# Fitting a nanobody to a helical face of a Cupriavidus DUF2622 protein

The target, a DUF2622 domain-containing protein from an unclassified Cupriavidus, offers a site where alanine, isoleucine and proline lie among charged side chains. A binder has to cover these small nonpolar patches while giving the nearby charges a partner or leaving them in water. Every structure here is a prediction, and every verdict on binding is computed from it rather than measured.

Target sequence, possibly one domain of the protein: MQYLVRVTIHNGTGEEYAALHKQMEAISFHRYVRDGSTGKYSVLPDATYIGERAEDGGSIRDAVSRIAATCAPAKAAPEVFVTLSSGTWWSGLRQAA

Starting nanobody (VHH): DVQLVESGGGLVQAGGSLGLSCAASGTISDKDMMGWYRQAPGKQREMVATSITSTFATYADSAKGRFTISRDNAKNTVYLQMNSLKPEDTAVYYCNYVEFDSLRRAKFYWGQGTQVTVSS

Numbering runs sequentially along each chain, without an antibody scheme. At the start, the binder's CDR1 meets target R66 and T70, CDR2 lies over target I27, A63, R66 and I67, and CDR3 reaches from that last helix to the target loop at P73 to A77. Every replacement is in the binder, and each variant is compared with the parent sequence, the best design so far.

## K31D and A57T

K31D in CDR1 and A57T in CDR2 are together favored by the calculation. Binder K31 hydrogen-bonds to target R66 through its backbone, but places one positive charge near another. D31 keeps that bond and adds a salt bridge. Binder T57 grazes target R53, where alanine has no steady contact, and binder M33 loses its packing on target R66. Charge pairing is the likelier cause, though it is not isolated. Both replacements enter the parent sequence.

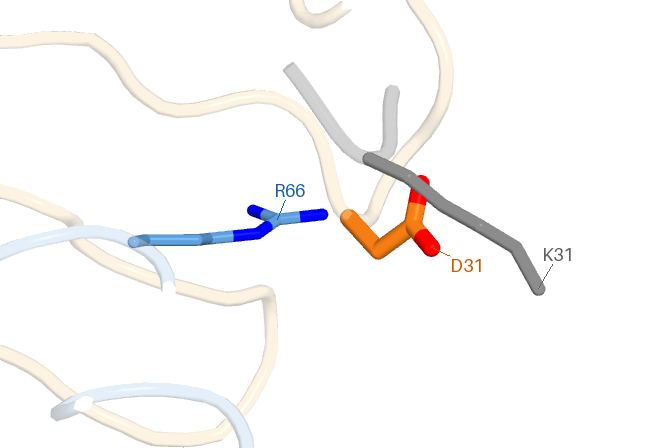
K31D beside target R66, with the old side chain gray, the new one orange and target residues blue. These views use one predicted model apiece and draw its polar contacts as dashes; the description keeps to bonds found in a majority of the models.

## I52V, T58A and R104G

The calculation favors I52V and T58A in CDR2 combined with R104G in CDR3. Binder V52 retains isoleucine's packing on target A63, R66 and I67 and its backbone hydrogen bond to R66. Binder A58 gives up threonine's hydrogen bond to the target A26 backbone and most contact with I27. Binder G104 loses arginine's hydrogen bond to target S65 and its packing on A77.

Meanwhile, binder V98 settles against target T70. Smaller side chains may let the loops seat better, since the lost contacts do not explain a gain. All three replacements are kept.

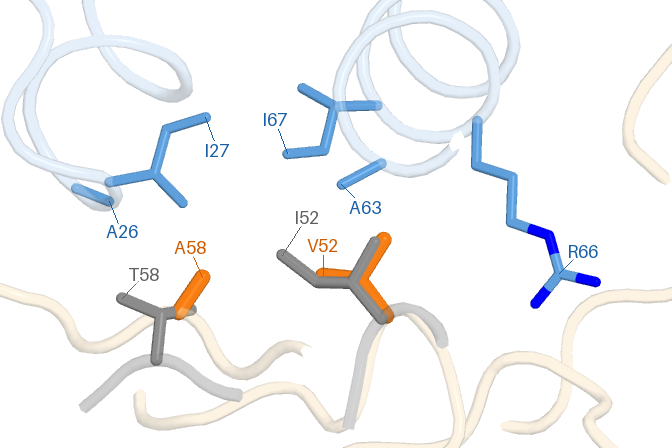
I52V and T58A with target A26, I27, A63, R66 and I67.

## D32W

D32W in CDR1 is favored. Aspartate and tryptophan alike only brush target R66, so direct contact does not explain the result. Binder M33 regains its packing on target R66 and binder A58 packs on target A26, which suggests an indirect effect on how the binder sits. W32 is carried forward.

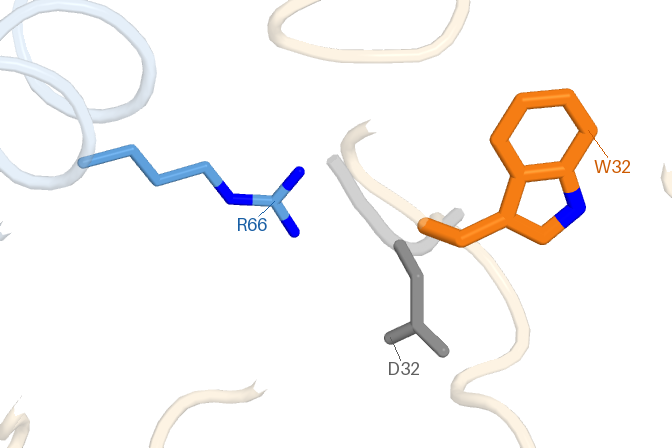
D32W near target R66.

## F56V

With F56V in CDR2, the variant is again favored by the calculation. Phenylalanine spreads across target I27, R53, E55, I60 and A63, while valine covers a smaller patch at E55, S59 and A63. Binder T53 now packs on target A63, and the salt bridge from binder D31 to target R66, which had lapsed, returns. The ring may have held neighboring residues away from the helix. V56 joins the parent sequence.

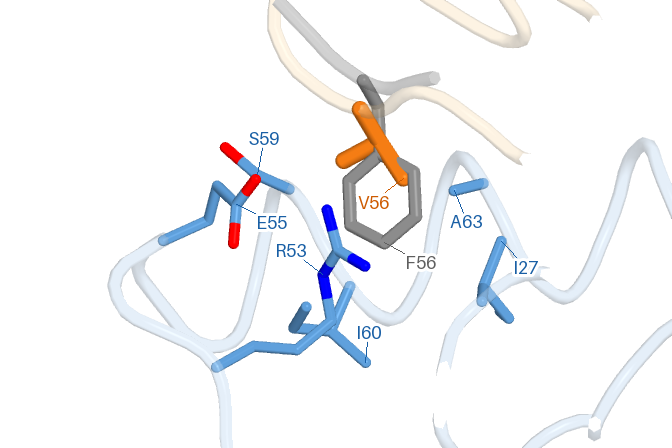
F56V among target I27, R53, E55, S59, I60 and A63.

## T55S and F108Q

T55S in CDR2 with F108Q in CDR3 leaves the prediction about level. Either residue at binder position 55 only skims target E55 and S59. Binder F108 packs on target T70 and P73, whereas glutamine hardly reaches T70. Binder M33 and A106 also leave target T70, and binder R105 leaves target A74. These losses carry surprisingly little computed cost, but the parent sequence stays.

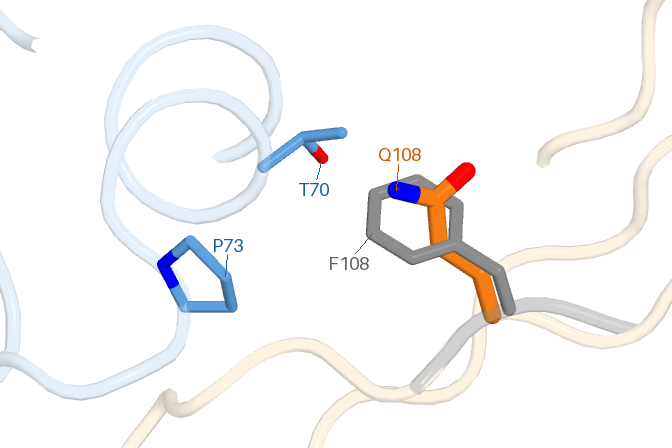
F108Q beside target T70 and P73.

## Y59F, F100Y and G104R

The combination of Y59F in CDR2 with F100Y and G104R in CDR3 is disfavored. Binder F59 preserves the backbone hydrogen bond with target A26. Binder Y100 still packs on target R66 and A69 but loses T70, perhaps because its hydroxyl shifts the ring. Binder R104 recovers its contacts with target S65 and A77 without rescuing the variant. No single replacement can be blamed, and none is kept.

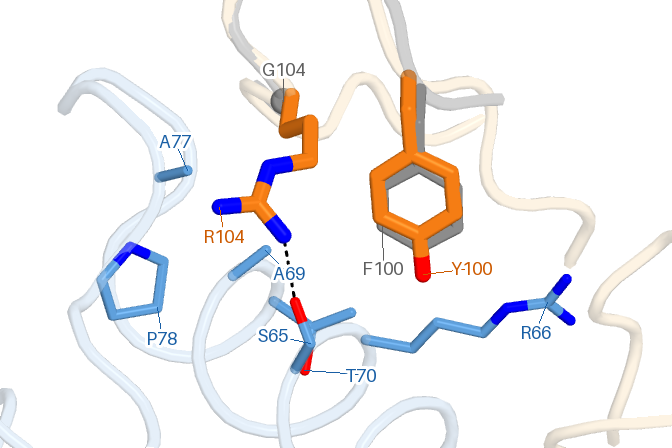
F100Y and G104R with target S65, R66, A69, T70, A77 and P78.

## Y59M

Y59M in CDR2 makes no clear difference to the calculation. Binder position 59 bonds to target A26 backbone to backbone, which methionine can do as well as tyrosine. Binder R105 loses its packing on target A74 at little apparent cost. Y59 stays.

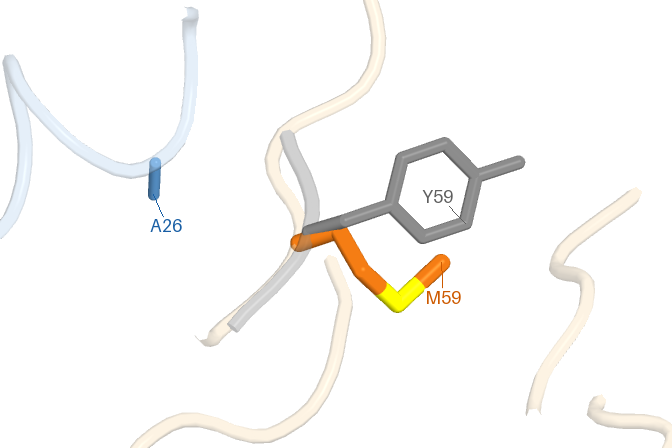
Y59M next to target A26.

## D31E and R105W

D31E in CDR1 and R105W in CDR3 are jointly disfavored by the calculation. Binder E31 keeps the backbone bond to target R66 but loses the salt bridge, so the extra methylene may misplace the carboxylate. Binder W105 trades packing on target A74 for A76, stays on K75 and adds a hydrogen bond to its backbone. Either change could be responsible, and both are dropped.

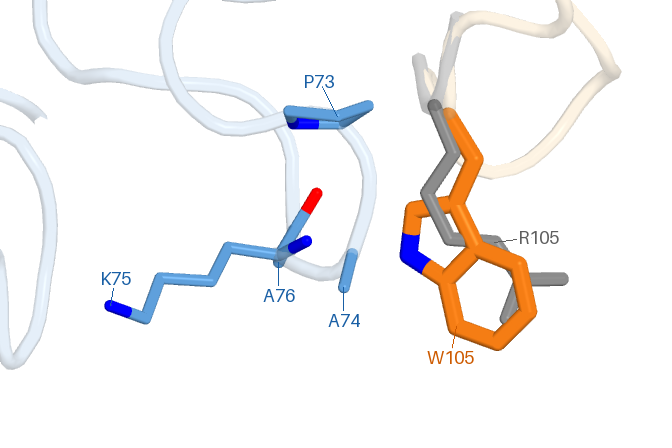
R105W along target P73, A74, K75 and A76.

## V52I

The calculation is indifferent to V52I in CDR2. Both side chains pack on target A63, R66 and I67, with the same backbone bond to R66. Binder A106 gains a backbone hydrogen bond with target P73, while binder T53 leaves target A63. This suggests that the earlier three-way gain owed more to T58A or R104G than to I52V. The parent sequence keeps valine.

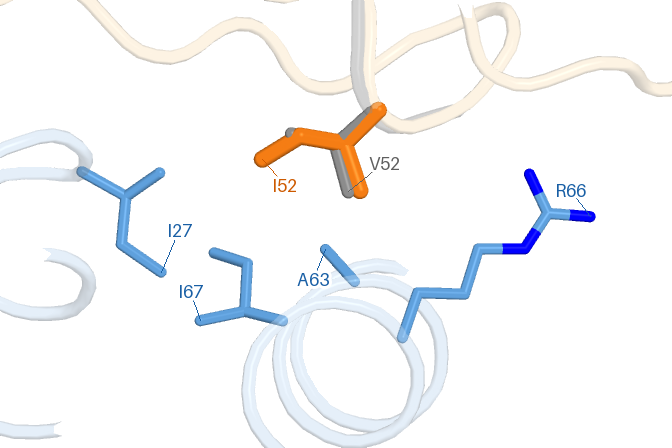
V52I against target I27, A63, R66 and I67.

## A58F

A58F in CDR2 is strongly disfavored. Alanine rests on target A26, and phenylalanine extends that contact to Q23 and I27. However, the hydrogen bonds from binder Y59 to the target A26 backbone and from framework K64 to the target E25 backbone both disappear. The ring probably wedges this edge of the binder off the helix, and a new backbone bond between binder A106 and target P73 does not compensate. A58 is retained.

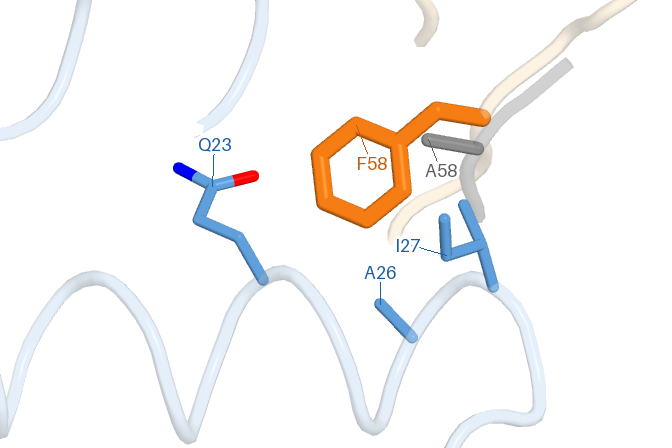
A58F with target Q23, A26 and I27.

## T57V and F100Q

The calculation disfavors T57V in CDR2 paired with F100Q in CDR3. Like threonine, binder V57 only grazes target A26, I27 and R53. Binder F100 packs on target R66, A69 and T70, but glutamine makes just glancing contact with the first two. Binder A106 leaves target T70 and gains the backbone bond with P73. Loss of the ring's broad nonpolar face is the likelier cause, though it is not tested alone. Neither replacement is kept.

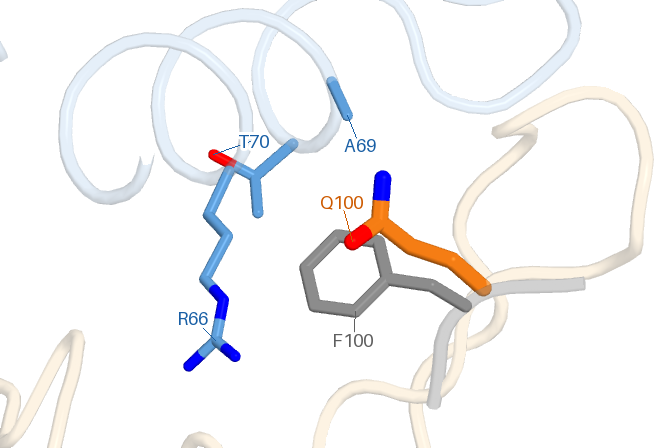
F100Q near target R66, A69 and T70.

## F108L

F108L in CDR3 is neither favored nor disfavored. Leucine keeps phenylalanine's packing on target T70 but misses P73. Binder M33 and A106 lose target T70, and binder L103 loses its backbone bond with target A77. As with glutamine, the ring at this position appears dispensable. The parent sequence is unchanged.

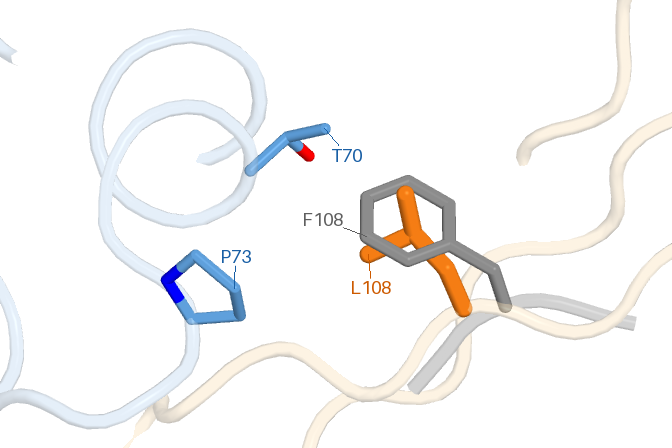
F108L beside target T70 and P73.

## V52W

For V52W in CDR2, the result is heavily disfavored. Tryptophan keeps valine's contacts with target A63, R66 and I67 and also reaches T70. In exchange, binder M33 loses target T70, binder T53 loses target R66, and framework K64 loses its bond to target E25, although binder A106 gains the bond with target P73. A space that accepts valine or isoleucine seems too tight for an indole. V52 remains.

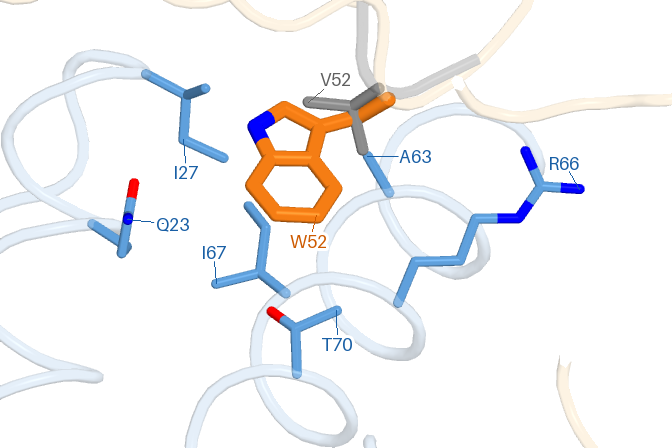
V52W among target Q23, I27, A63, R66, I67 and T70.

## V56F and V98A

V56F in CDR2 together with V98A in CDR3 is disfavored. Binder F56 regains its wide footprint, including target I27, R53 and I60, while the binder's D31 salt bridge and T53 packing on target A63 vanish, mirroring F56V. Binder A98 also gives up most of valine's contact with target T70, so both replacements may contribute. The valines stay.

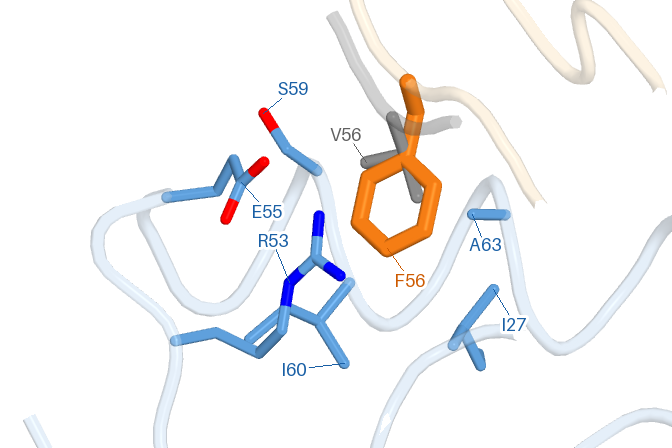
V56F among target I27, R53, E55, S59, I60 and A63.

## Y59F

On its own, Y59F in CDR2 leaves the calculation essentially unmoved. The backbone bond with target A26 survives removal of the hydroxyl. The earlier loss in a variant containing Y59F therefore probably came from F100Y, G104R or both. Tyrosine is retained.

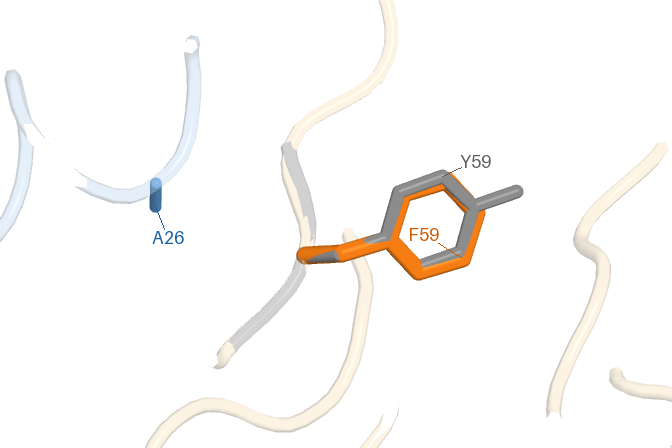
Y59F next to target A26.

## W32Y, T53W and A106Q

W32Y, T53W and A106Q, one in each CDR, are sharply disfavored by the calculation. The variant has no reliably predicted binding arrangement, so its contacts cannot be read. In the parent sequence, binder W32 brushes target R66, binder T53 packs on target D62, A63 and R66, and binder A106 packs on target T70 and P73. Enlarging the last two could crowd the interface, but this is conjecture. All three replacements are discarded.

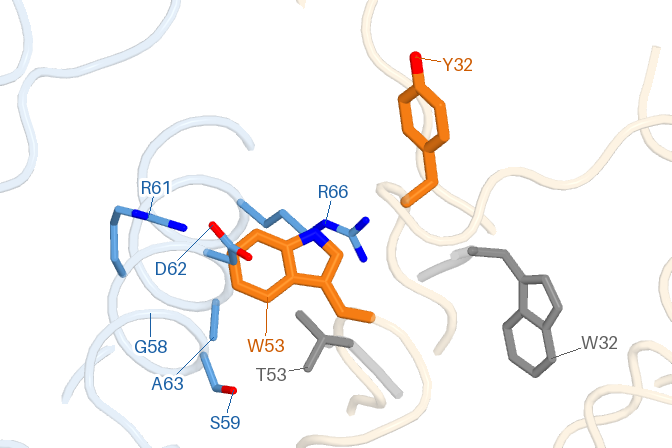
T53W and W32Y, laid onto the parent sequence's pose, with target G58, S59, R61, D62, A63 and R66.

## T53S

T53S in CDR2 comes out about even. Without threonine's methyl group, the packing on target D62, A63 and R66 shrinks to a light touch on R66. Binder D31 loses its salt bridge and binder A106 loses target P73, so neither contact seems essential here. T53 stays.

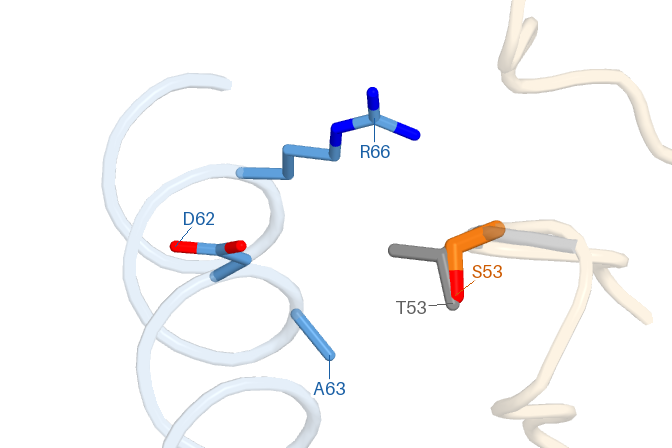
T53S beside target D62, A63 and R66.

## What the target wants from a binder

The best design overall carries K31D, D32W, I52V, F56V, A57T, T58A and R104G. The calculation strongly favors it over the starting nanobody and predicts its interface with confidence.

Final sequence: DVQLVESGGGLVQAGGSLGLSCAASGTISDDWMMGWYRQAPGKQREMVATSVTSTVTAYADSAKGRFTISRDNAKNTVYLQMNSLKPEDTAVYYCNYVEFDSLGRAKFYWGQGTQVTVSS

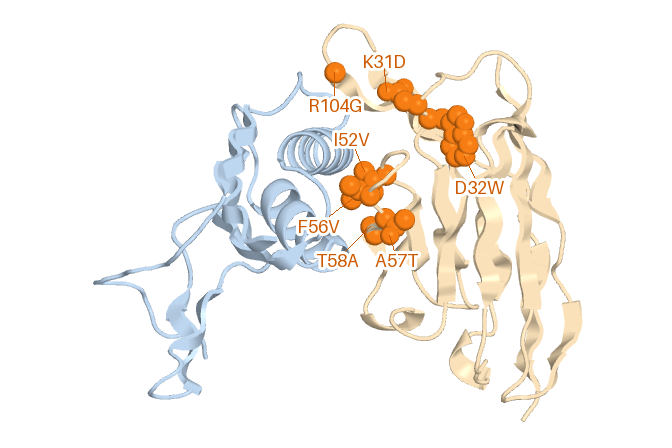
The whole final complex, with the target pale blue, the binder pale orange and the side chains that differ from the start as orange spheres.

The predictions favor an interface centered on the target helix bearing A63, R66, I67 and T70. On the binder, they favor valine or isoleucine at 52 and valine over phenylalanine at 56. Phenylalanine at 100, with M33 and V98, covers target T70, although those positions are not tested singly. Aspartate at binder position 31 suits target R66, but its salt bridge can lapse without a clear penalty. Tryptophan is preferred to aspartate at 32, apparently for indirect reasons.

At the edges, the predictions favor a small residue at binder position 58, leaving room for hydrogen bonds to the backbone of target E25 and A26. Glycine at 104 belongs to a favored combination, and binder positions 59 and 108 tolerate varied side chains. The clearest thing to avoid is a large aromatic at binder position 52 or 58, where added contact comes with broken neighboring interactions and much weaker predicted binding.